# Mutating a minibinder against a MarR-type protein

The target is an HTH marR-type domain-containing protein from Clostridiaceae. Its binding site spans several helices and a loop, mixing hydrophobic side chains with charged groups and exposed backbone.

Target sequence: MDEKNLTKLSEDFFLLMMLLHKKIIKLEDFMKNTVVPPSHVKVVFYLAQNGPSSVSSIARDLCISKPNMTPIIDKLLECGYVNRYEDPKDRRVIRIEITEKAHEVFKIKKDLMKSFLKEKLSVLPDEDLISLSGAISEFKRVMSKIN

Starting binder, 94 residues: MSEFFRALFDRLMAQTLWIIFSDLPGPEGDEGAYRYSEADIAEMAREFMISDEELRRLAEADDISEGFYEAAREFFSERSEETIEAARRIRAAQ

Here is the predicted structure of the unmutated complex.
């Protein structure tokens, strides 16, 4: 496999990701009600991935100014998606964590995504489902070799 | 990962997360719900989109093939426009 073939593989990988994005994440399935801005979603998702974090760490890692952090955190507190508390070792450090309500929303969204995928796959004949399952298994096996 | 792939991937992921999780329920009725301003829409465009000029510059720096560039640009542009238009429709309904 030469550099030209590796370049082609990389490009095909990216196009596959874009195709899956459009096939699975359809706007009409999700965008039905009043919504919050991206900055609020980013903070909740950051905390879900990183666990309890200081306000300064969130601001730094997401590139959000300190003045903009306050209204975001206040809104998320108001909605019940985060808790705010003082760091036990340094009372001047404020830490933010997601709540059980936020965890339940993530679970609901995960289940919704599984349901949409199952529905979309159900239109495929068994032959294609078997072929797809085999391709995914081989993909996972090969990718596990990458450190 | 090339800067071209990173620029598109990061923005596509930001859009995806917003689309999936943007309908978080508020604690109160309409008074607790977030209302979009024109400034919010502009901020979303800056976060979700990249200019054709900058995207071409990254593609040339990373030696991205012309066929792949055009396909990737078309997918990304269409999706980004759909996403911003969806936000505008939500604002108009508020």
């Amino acid at each position: 496999m030469d550099e030209k073939n590796l370049t082609k593989l990389s490009e095909d990988f990216f196009l596959l990701m874009m195709l899956l994005h459009k096939k699975i994440i359809k706007l009409e399935d999700f965008m039905k009600n009043t919504v919050v801005p991206p900055s609020h979603v980013k903070v909740v998702f950051y905390l879900a991935q990183n666990g309890p974090s200081s306000v300064s760490s969130i601001a730094r890692d997401l590139c959000i100014s300190k003045p903009n952090m306050t209204p975001i955190i206040d809104k998320l507190l108001e909605c019940g998606y985060v808790n705010r508390y003082e760091d036990p070792k340094d009372r001047r450090v404020i830490r933010i964590e997601i709540t059980e309500k936020a965890h339940e929303v993530f679970k609901i969204k995960k289940d919704l995504m599984k349901s949409f995928l199952k529905e979309k796959l159900s239109v495929l004949p068994d032959e294609d489902l078997i072929s797809l399952s085999g391709a995914i298994s081989e993909f996972k096996r090969v990718m596990s070799k990458i450190n | 990962m090339s800067e071209f792939f990173r620029a598109l991937f990061d923005r596509l992921m930001a859009q995806t997360l917003w689309i999936i999780f943007s309908d978080l329920p508020g604690p109160e009725g309409d008074e607790g719900a977030y209302r979009y301003s024109e400034a919010d829409i502009a901020e979303m465009a800056r976060e979700f989109m990249i200019s054709d000029e900058e995207l071409r510059r990254l593609a040339e720096a990373d030696d991205i093939s012309e066929g792949f560039y055009e396909a990737a640009r078309e997918f990304f542009s269409e999706r980004s426009e759909e996403t911003i238009e969806a936000a505008r429709r939500i604002r108009a309904a508020q």

All structures and effects on binding are computed, not measured. Each step mutates the current lead, the best binder so far.

## Step 1: W18F

Should you worry that W18F might wreck binding? No, it is predicted to enhance it.

In binder helix 1, W18 rests against target M31 and P38 and hydrogen-bonds to the backbone of target V36. Phenylalanine gives up that bond but adds contact with target V35 and P37, so its smaller ring may fit this hydrophobic patch better. W18F is carried forward.

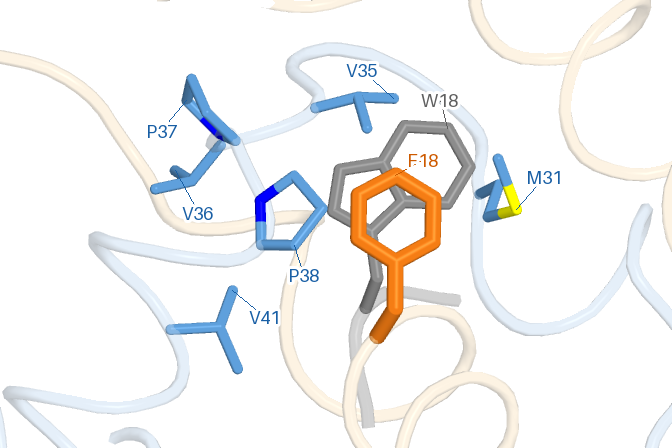
W18F beside target M31 and V35 to P38, with the old side chain gray, the new one orange and target residues blue. Only one of the repeated predictions is pictured each time, with dashes for its possible hydrogen bonds; the text goes by what most predictions agree on, which may be fewer bonds.

## Step 2: E43Q

Would ordering E43Q give you a better binder? No, the prediction is a worse one.

E43, in binder helix 2, touches target P38 and hydrogen-bonds to both backbone and side chain of target S39. Glutamine only grazes that serine, suggesting that the charged carboxylate is the better acceptor here.

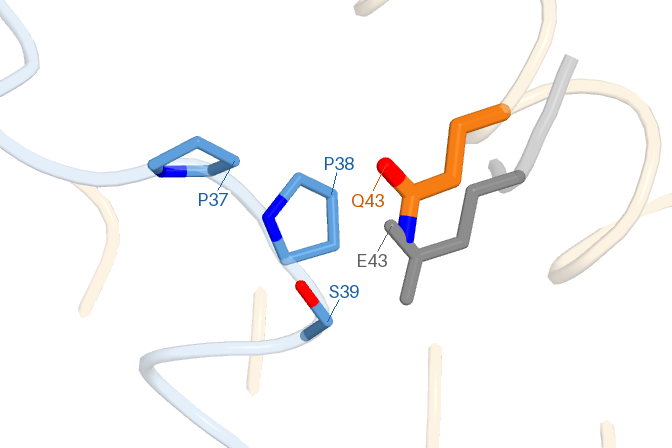
E43Q beside target P37, P38 and S39.

## Step 3: F18W and D23P

Would F18W with D23P bind any differently from the current lead? Yes, more weakly in the model.

Tryptophan regains its bond to target V36. In the binder's loop, proline meets target V35, V36 and Y81, but loses aspartate's hydrogen bonds to the backbone of target K32, N33 and T34. Either mutation could contribute, and neither is kept.

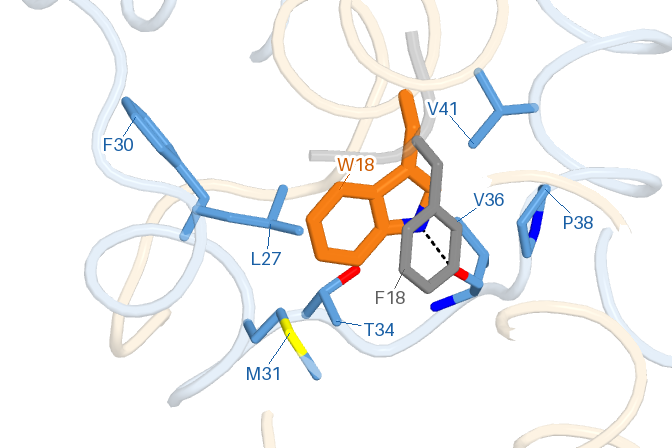
F18W beside target M31, T34, V36, P38 and V41.

## Step 4: F18V and T83W

Would you expect F18V with T83W to help the binder engage? No, the pair is expected to hinder it.

Of phenylalanine's target partners, valine retains only P38. In binder helix 4, W83 keeps threonine's contact with target M31 and adds target L27. The loss at position 18 plausibly outweighs that gain, though this step cannot separate them.

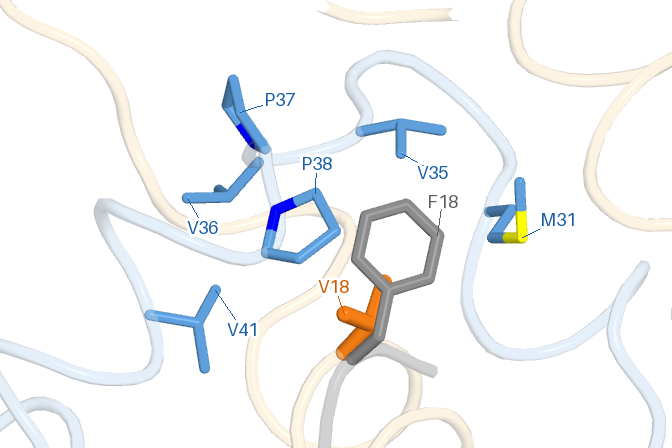
F18V beside target M31, V35 to P38 and V41.

## Step 5: S22L

Is S22L something you would regret ordering? Probably, as predicted binding gets far worse.

The binder's loop residue S22 pairs backbone to backbone with target V36. Leucine instead lies against target F30, M31 and T34, the pairing disappears, and the binder shifts. There may be room for only a small side chain where the backbones meet.

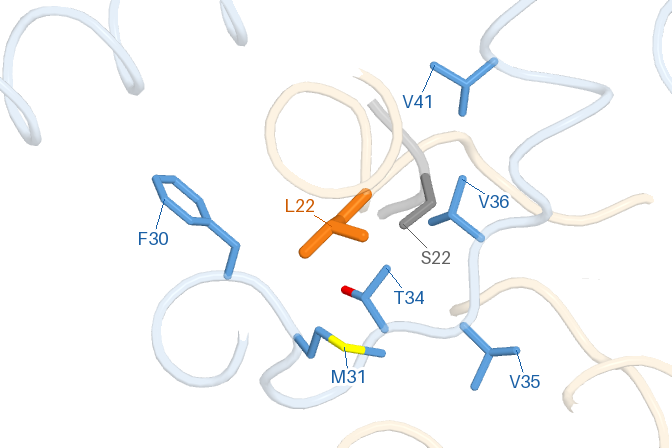
S22L beside target F30, M31 and T34 to V36.

## Step 6: F18L

Is binding lower or higher after F18L? It is computed to be lower.

Leucine holds on to target P38 but loses target M31, V35 and P37. Hydrophobicity alone seems insufficient without the reach and flat face of the phenyl ring.

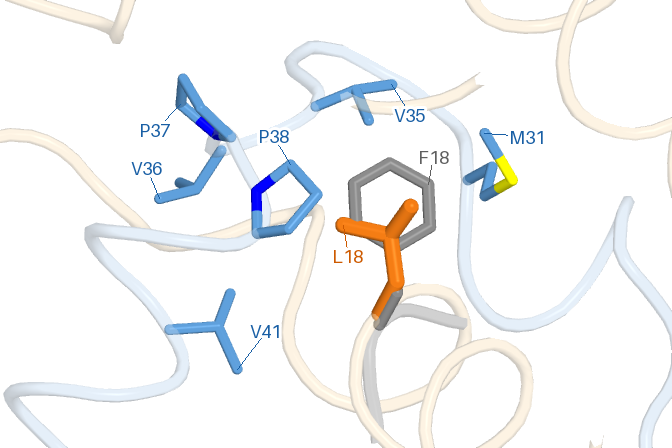
F18L beside target M31, V35 to P38 and V41.

## Step 7: S65K

Is there reason to fear that S65K might spoil binding? Yes, binding is predicted to worsen greatly.

S65, in the loop before binder helix 4, hydrogen-bonds to target E11 through both backbone and side chain. Lysine might seem a natural partner for glutamate, yet it makes no lasting target contact, and distant binder residues lose contacts too. Serine's close hydrogen-bond geometry apparently matters more than opposite charge.

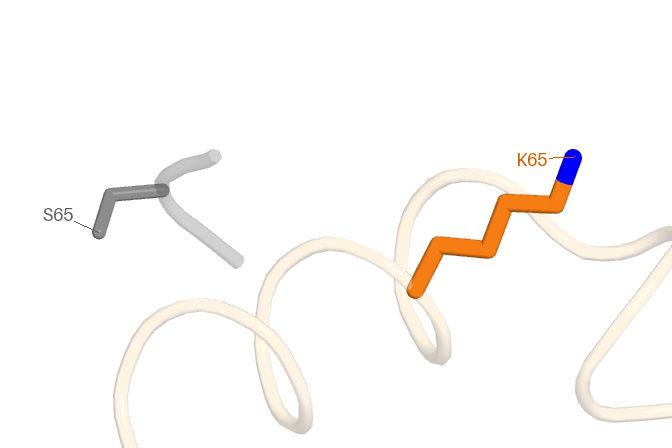
S65K, with the old binder overlaid on the new pose and no target residue near enough to draw.

## Step 8: G26D

Would G26D get you a better binder than you have now? No, the model gives an equivalent one.

The backbone of binder loop residue G26 hydrogen-bonds to target K101. Aspartate loses that bond and merely brushes target C79, which suggests the bond contributes little. The current lead keeps glycine.

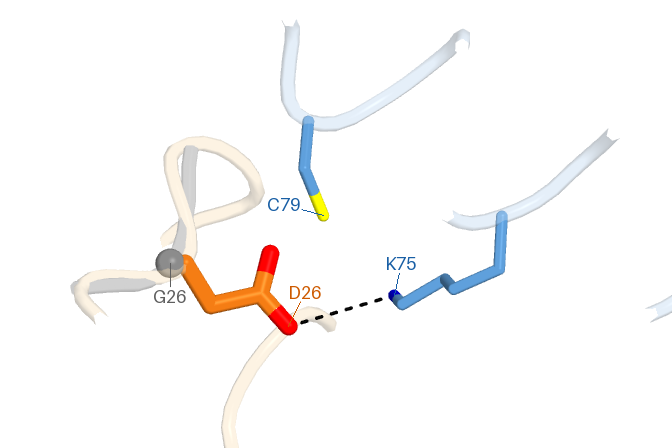
G26D beside target K75 and C79.

## Step 9: D23P

Does D23P alone change how the binder holds the target? Yes, the predicted hold is weaker.

Proline again trades hydrogen bonds to the backbone of target K32, N33 and T34 for contact with target V35, V36 and Y81. Nearby, binder I19, I20 and F21 each lose some packing. The mutation is thus unfavorable even without F18W, perhaps because it both removes a polar anchor and constrains the loop.

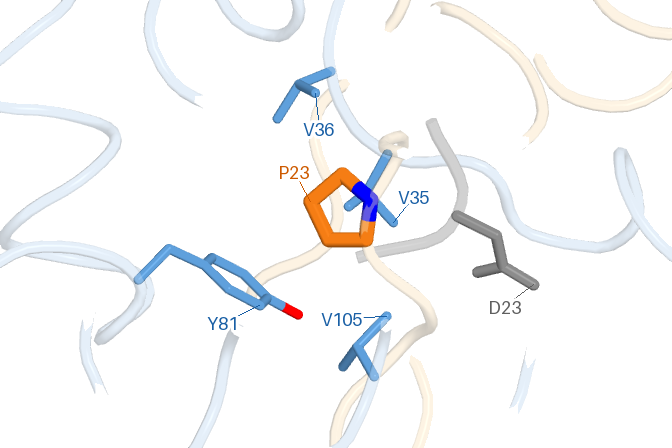
D23P beside target V35, V36, Y81 and V105, with the old binder overlaid on the new pose.

## Step 10: Y34L and D40Y

Should Y34L with D40Y help the binder engage the target? No, modelled engagement is far poorer.

Binder loop residue Y34 spans target V36, P37, H40, K75 and C79, whereas leucine finds no stable partner. Position 40, in binder helix 2, touches target P37 before and after, and the binder as a whole shifts. Losing the broad contact of Y34 is a likely cause, but D40Y may share the blame.

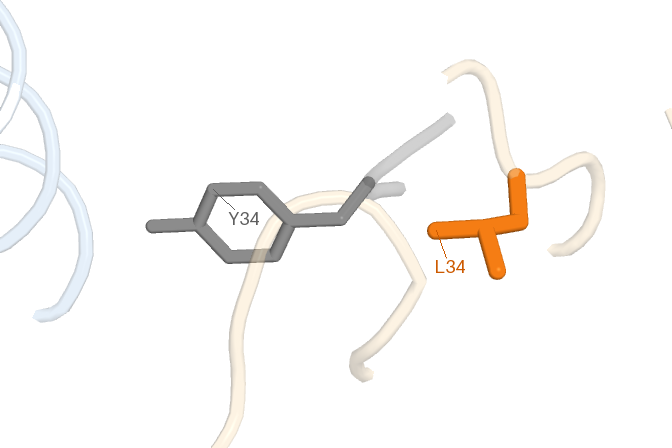
Y34L, with the old binder overlaid on the new pose and no target residue close enough to show.

## Step 11: G67E and T83I

Would you regret ordering G67E with T83I? No, predicted binding improves.

Both lie in binder helix 4. Position 67 makes no consistent target contact either way, while I83 adds target L27 to the existing contact with target M31. Isoleucine may suit these hydrophobic neighbors, and glutamate may support the helix better than glycine. Neither can be credited alone, and both join the current lead.

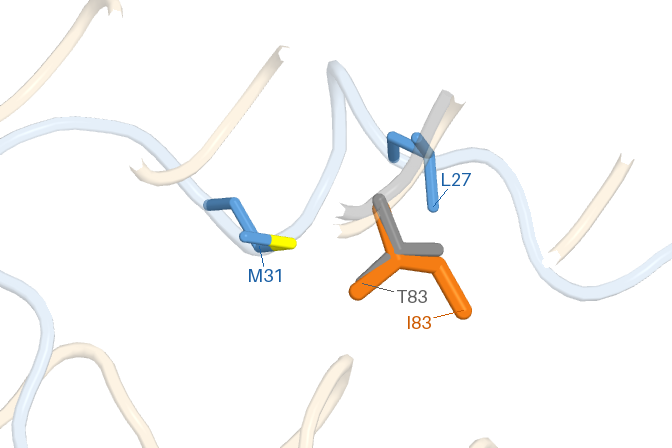
T83I beside target L27 and M31.

## Step 12: L17V

Does binding fall or rise after L17V? Neither, as it is computed to be essentially the same.

Both side chains reach target F45 from binder helix 1, so this contact seems to tolerate a shorter hydrophobic residue. The current lead retains leucine.

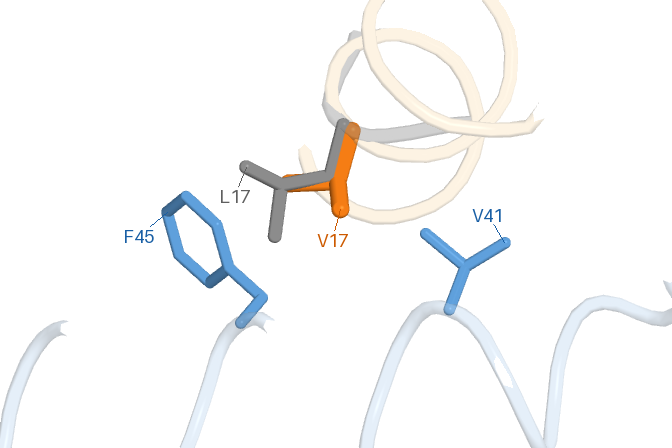
L17V beside target V41 and F45.

## Step 13: Y36L

Should you worry about Y36L damaging binding? No, it is expected to strengthen it.

In the binder's loop, Y36 lies along target V35, V36 and P37 and hydrogen-bonds to the backbone there. Leucine keeps only the packing with target V35 and P37, while binder G32 gains a backbone hydrogen bond to target K75. The loop may settle more comfortably, but the contacts do not clearly explain the gain. Y36L is carried forward.

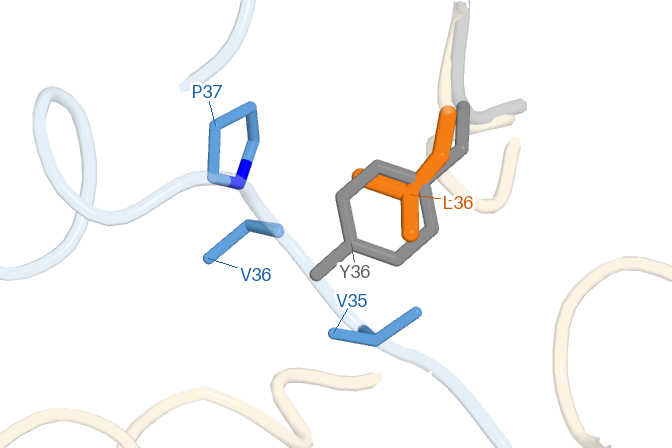
Y36L beside target V35, V36 and P37.

## Step 14: L8V and F18W

Would ordering L8V with F18W give you a better binder? No, a worse one is predicted.

In binder helix 1, V8 still touches target F14. Tryptophan keeps phenylalanine's partners and bonds to the backbone of target V36, but binder D23 loses its grip on target T34. The larger ring may disturb that neighboring loop. This agrees with step 1, although L8V could also contribute.

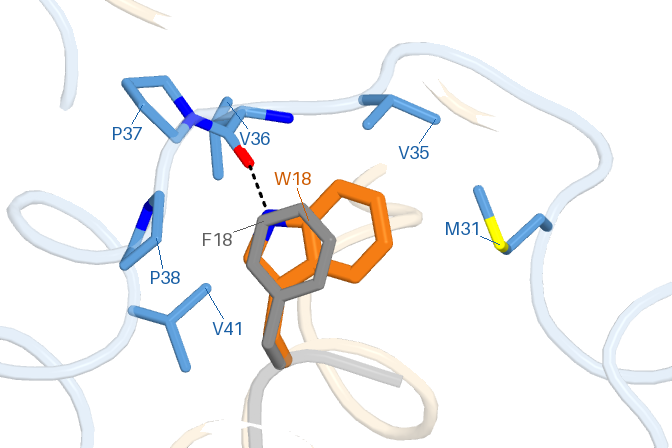
F18W beside target M31, V35 to P38 and V41.

## Step 15: G32R and R79W

Would G32R with R79W bind any differently from the current lead? Yes, far more weakly, by prediction.

In the binder's loop, R32 loses the bond to target K75 and hardly reaches target E78. In binder helix 4, R79 hydrogen-bonds to target H21 and to the backbone of target H21 and I25. Tryptophan offers only packing, against target K22, I25 and L27. Lost hydrogen bonds at either position could explain the drop.

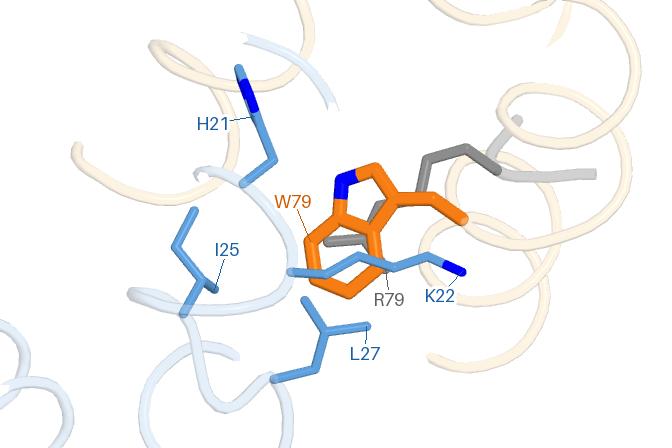
R79W beside target H21, K22, I25 and L27.

## Step 16: F18I

Is binding lower or higher with F18I? Lower, according to the model.

Isoleucine touches target P37, P38 and V41 but gives up target M31 and V35. Like valine and leucine, it seems unable to span the patch.

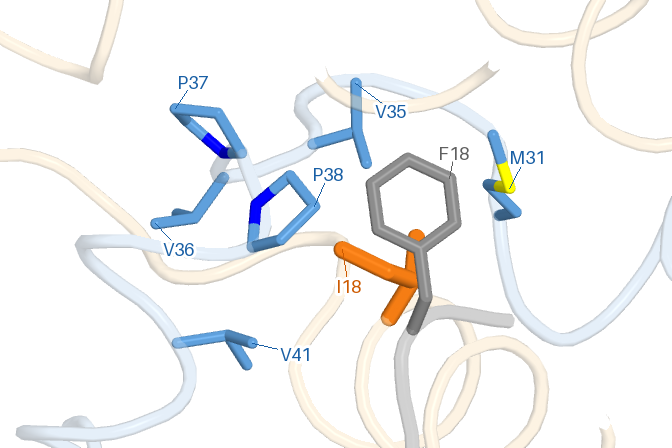
F18I beside target M31, V35 to P38 and V41.

## The final design

The best design comes from step 13 and carries W18F, Y36L, G67E and T83I. It is predicted to bind far better than the starting binder, and its interface is modelled with confidence.

Final sequence: MSEFFRALFDRLMAQTLFIIFSDLPGPEGDEGAYRLSEADIAEMAREFMISDEELRRLAEADDISEEFYEAAREFFSERSEEIIEAARRIRAAQ

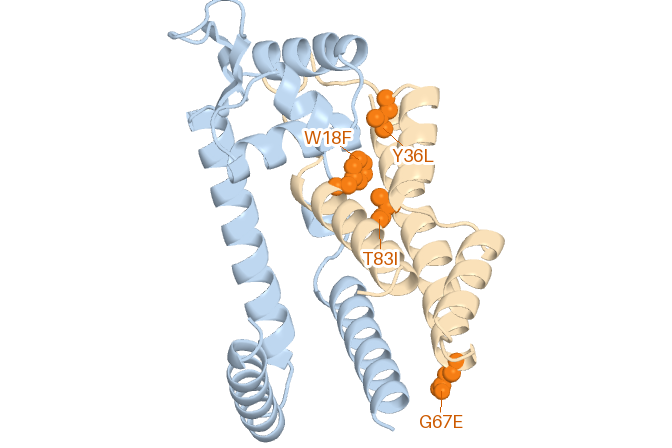
The whole final complex, with the target pale blue, the binder pale orange and side chains that differ from the start as orange spheres.

## What this target wants from a binder

The predictions favor hydrophobic side chains of the right shape around target L27, M31, V35, P37 and P38. Binder position 18 does best with phenylalanine, ahead of both tryptophan and the aliphatic residues tried. Leucine is preferred to tyrosine at binder position 36, and I83 is favored together with E67. Binder position 17 accepts leucine or valine. Binder F5, F9, F21, F68 and F75 cover the target's helices, though no step tests them.

The predictions also favor keeping the binder's polar anchors: a small S22 beside target V36, acidic D23 against the target's loop backbone, acidic E43 at target S39, and S65 at target E11. The binder's aromatic Y34 and hydrogen-bonding R79 look important too, although that evidence comes from paired mutations.

The changes to avoid, on these predictions, are bulky replacements for those serines, proline at binder position 23, and removal of the charge at binder position 43. Not every hydrogen bond needs saving, however: at binder positions 18 and 36, the model prefers a smaller nonpolar side chain that makes none.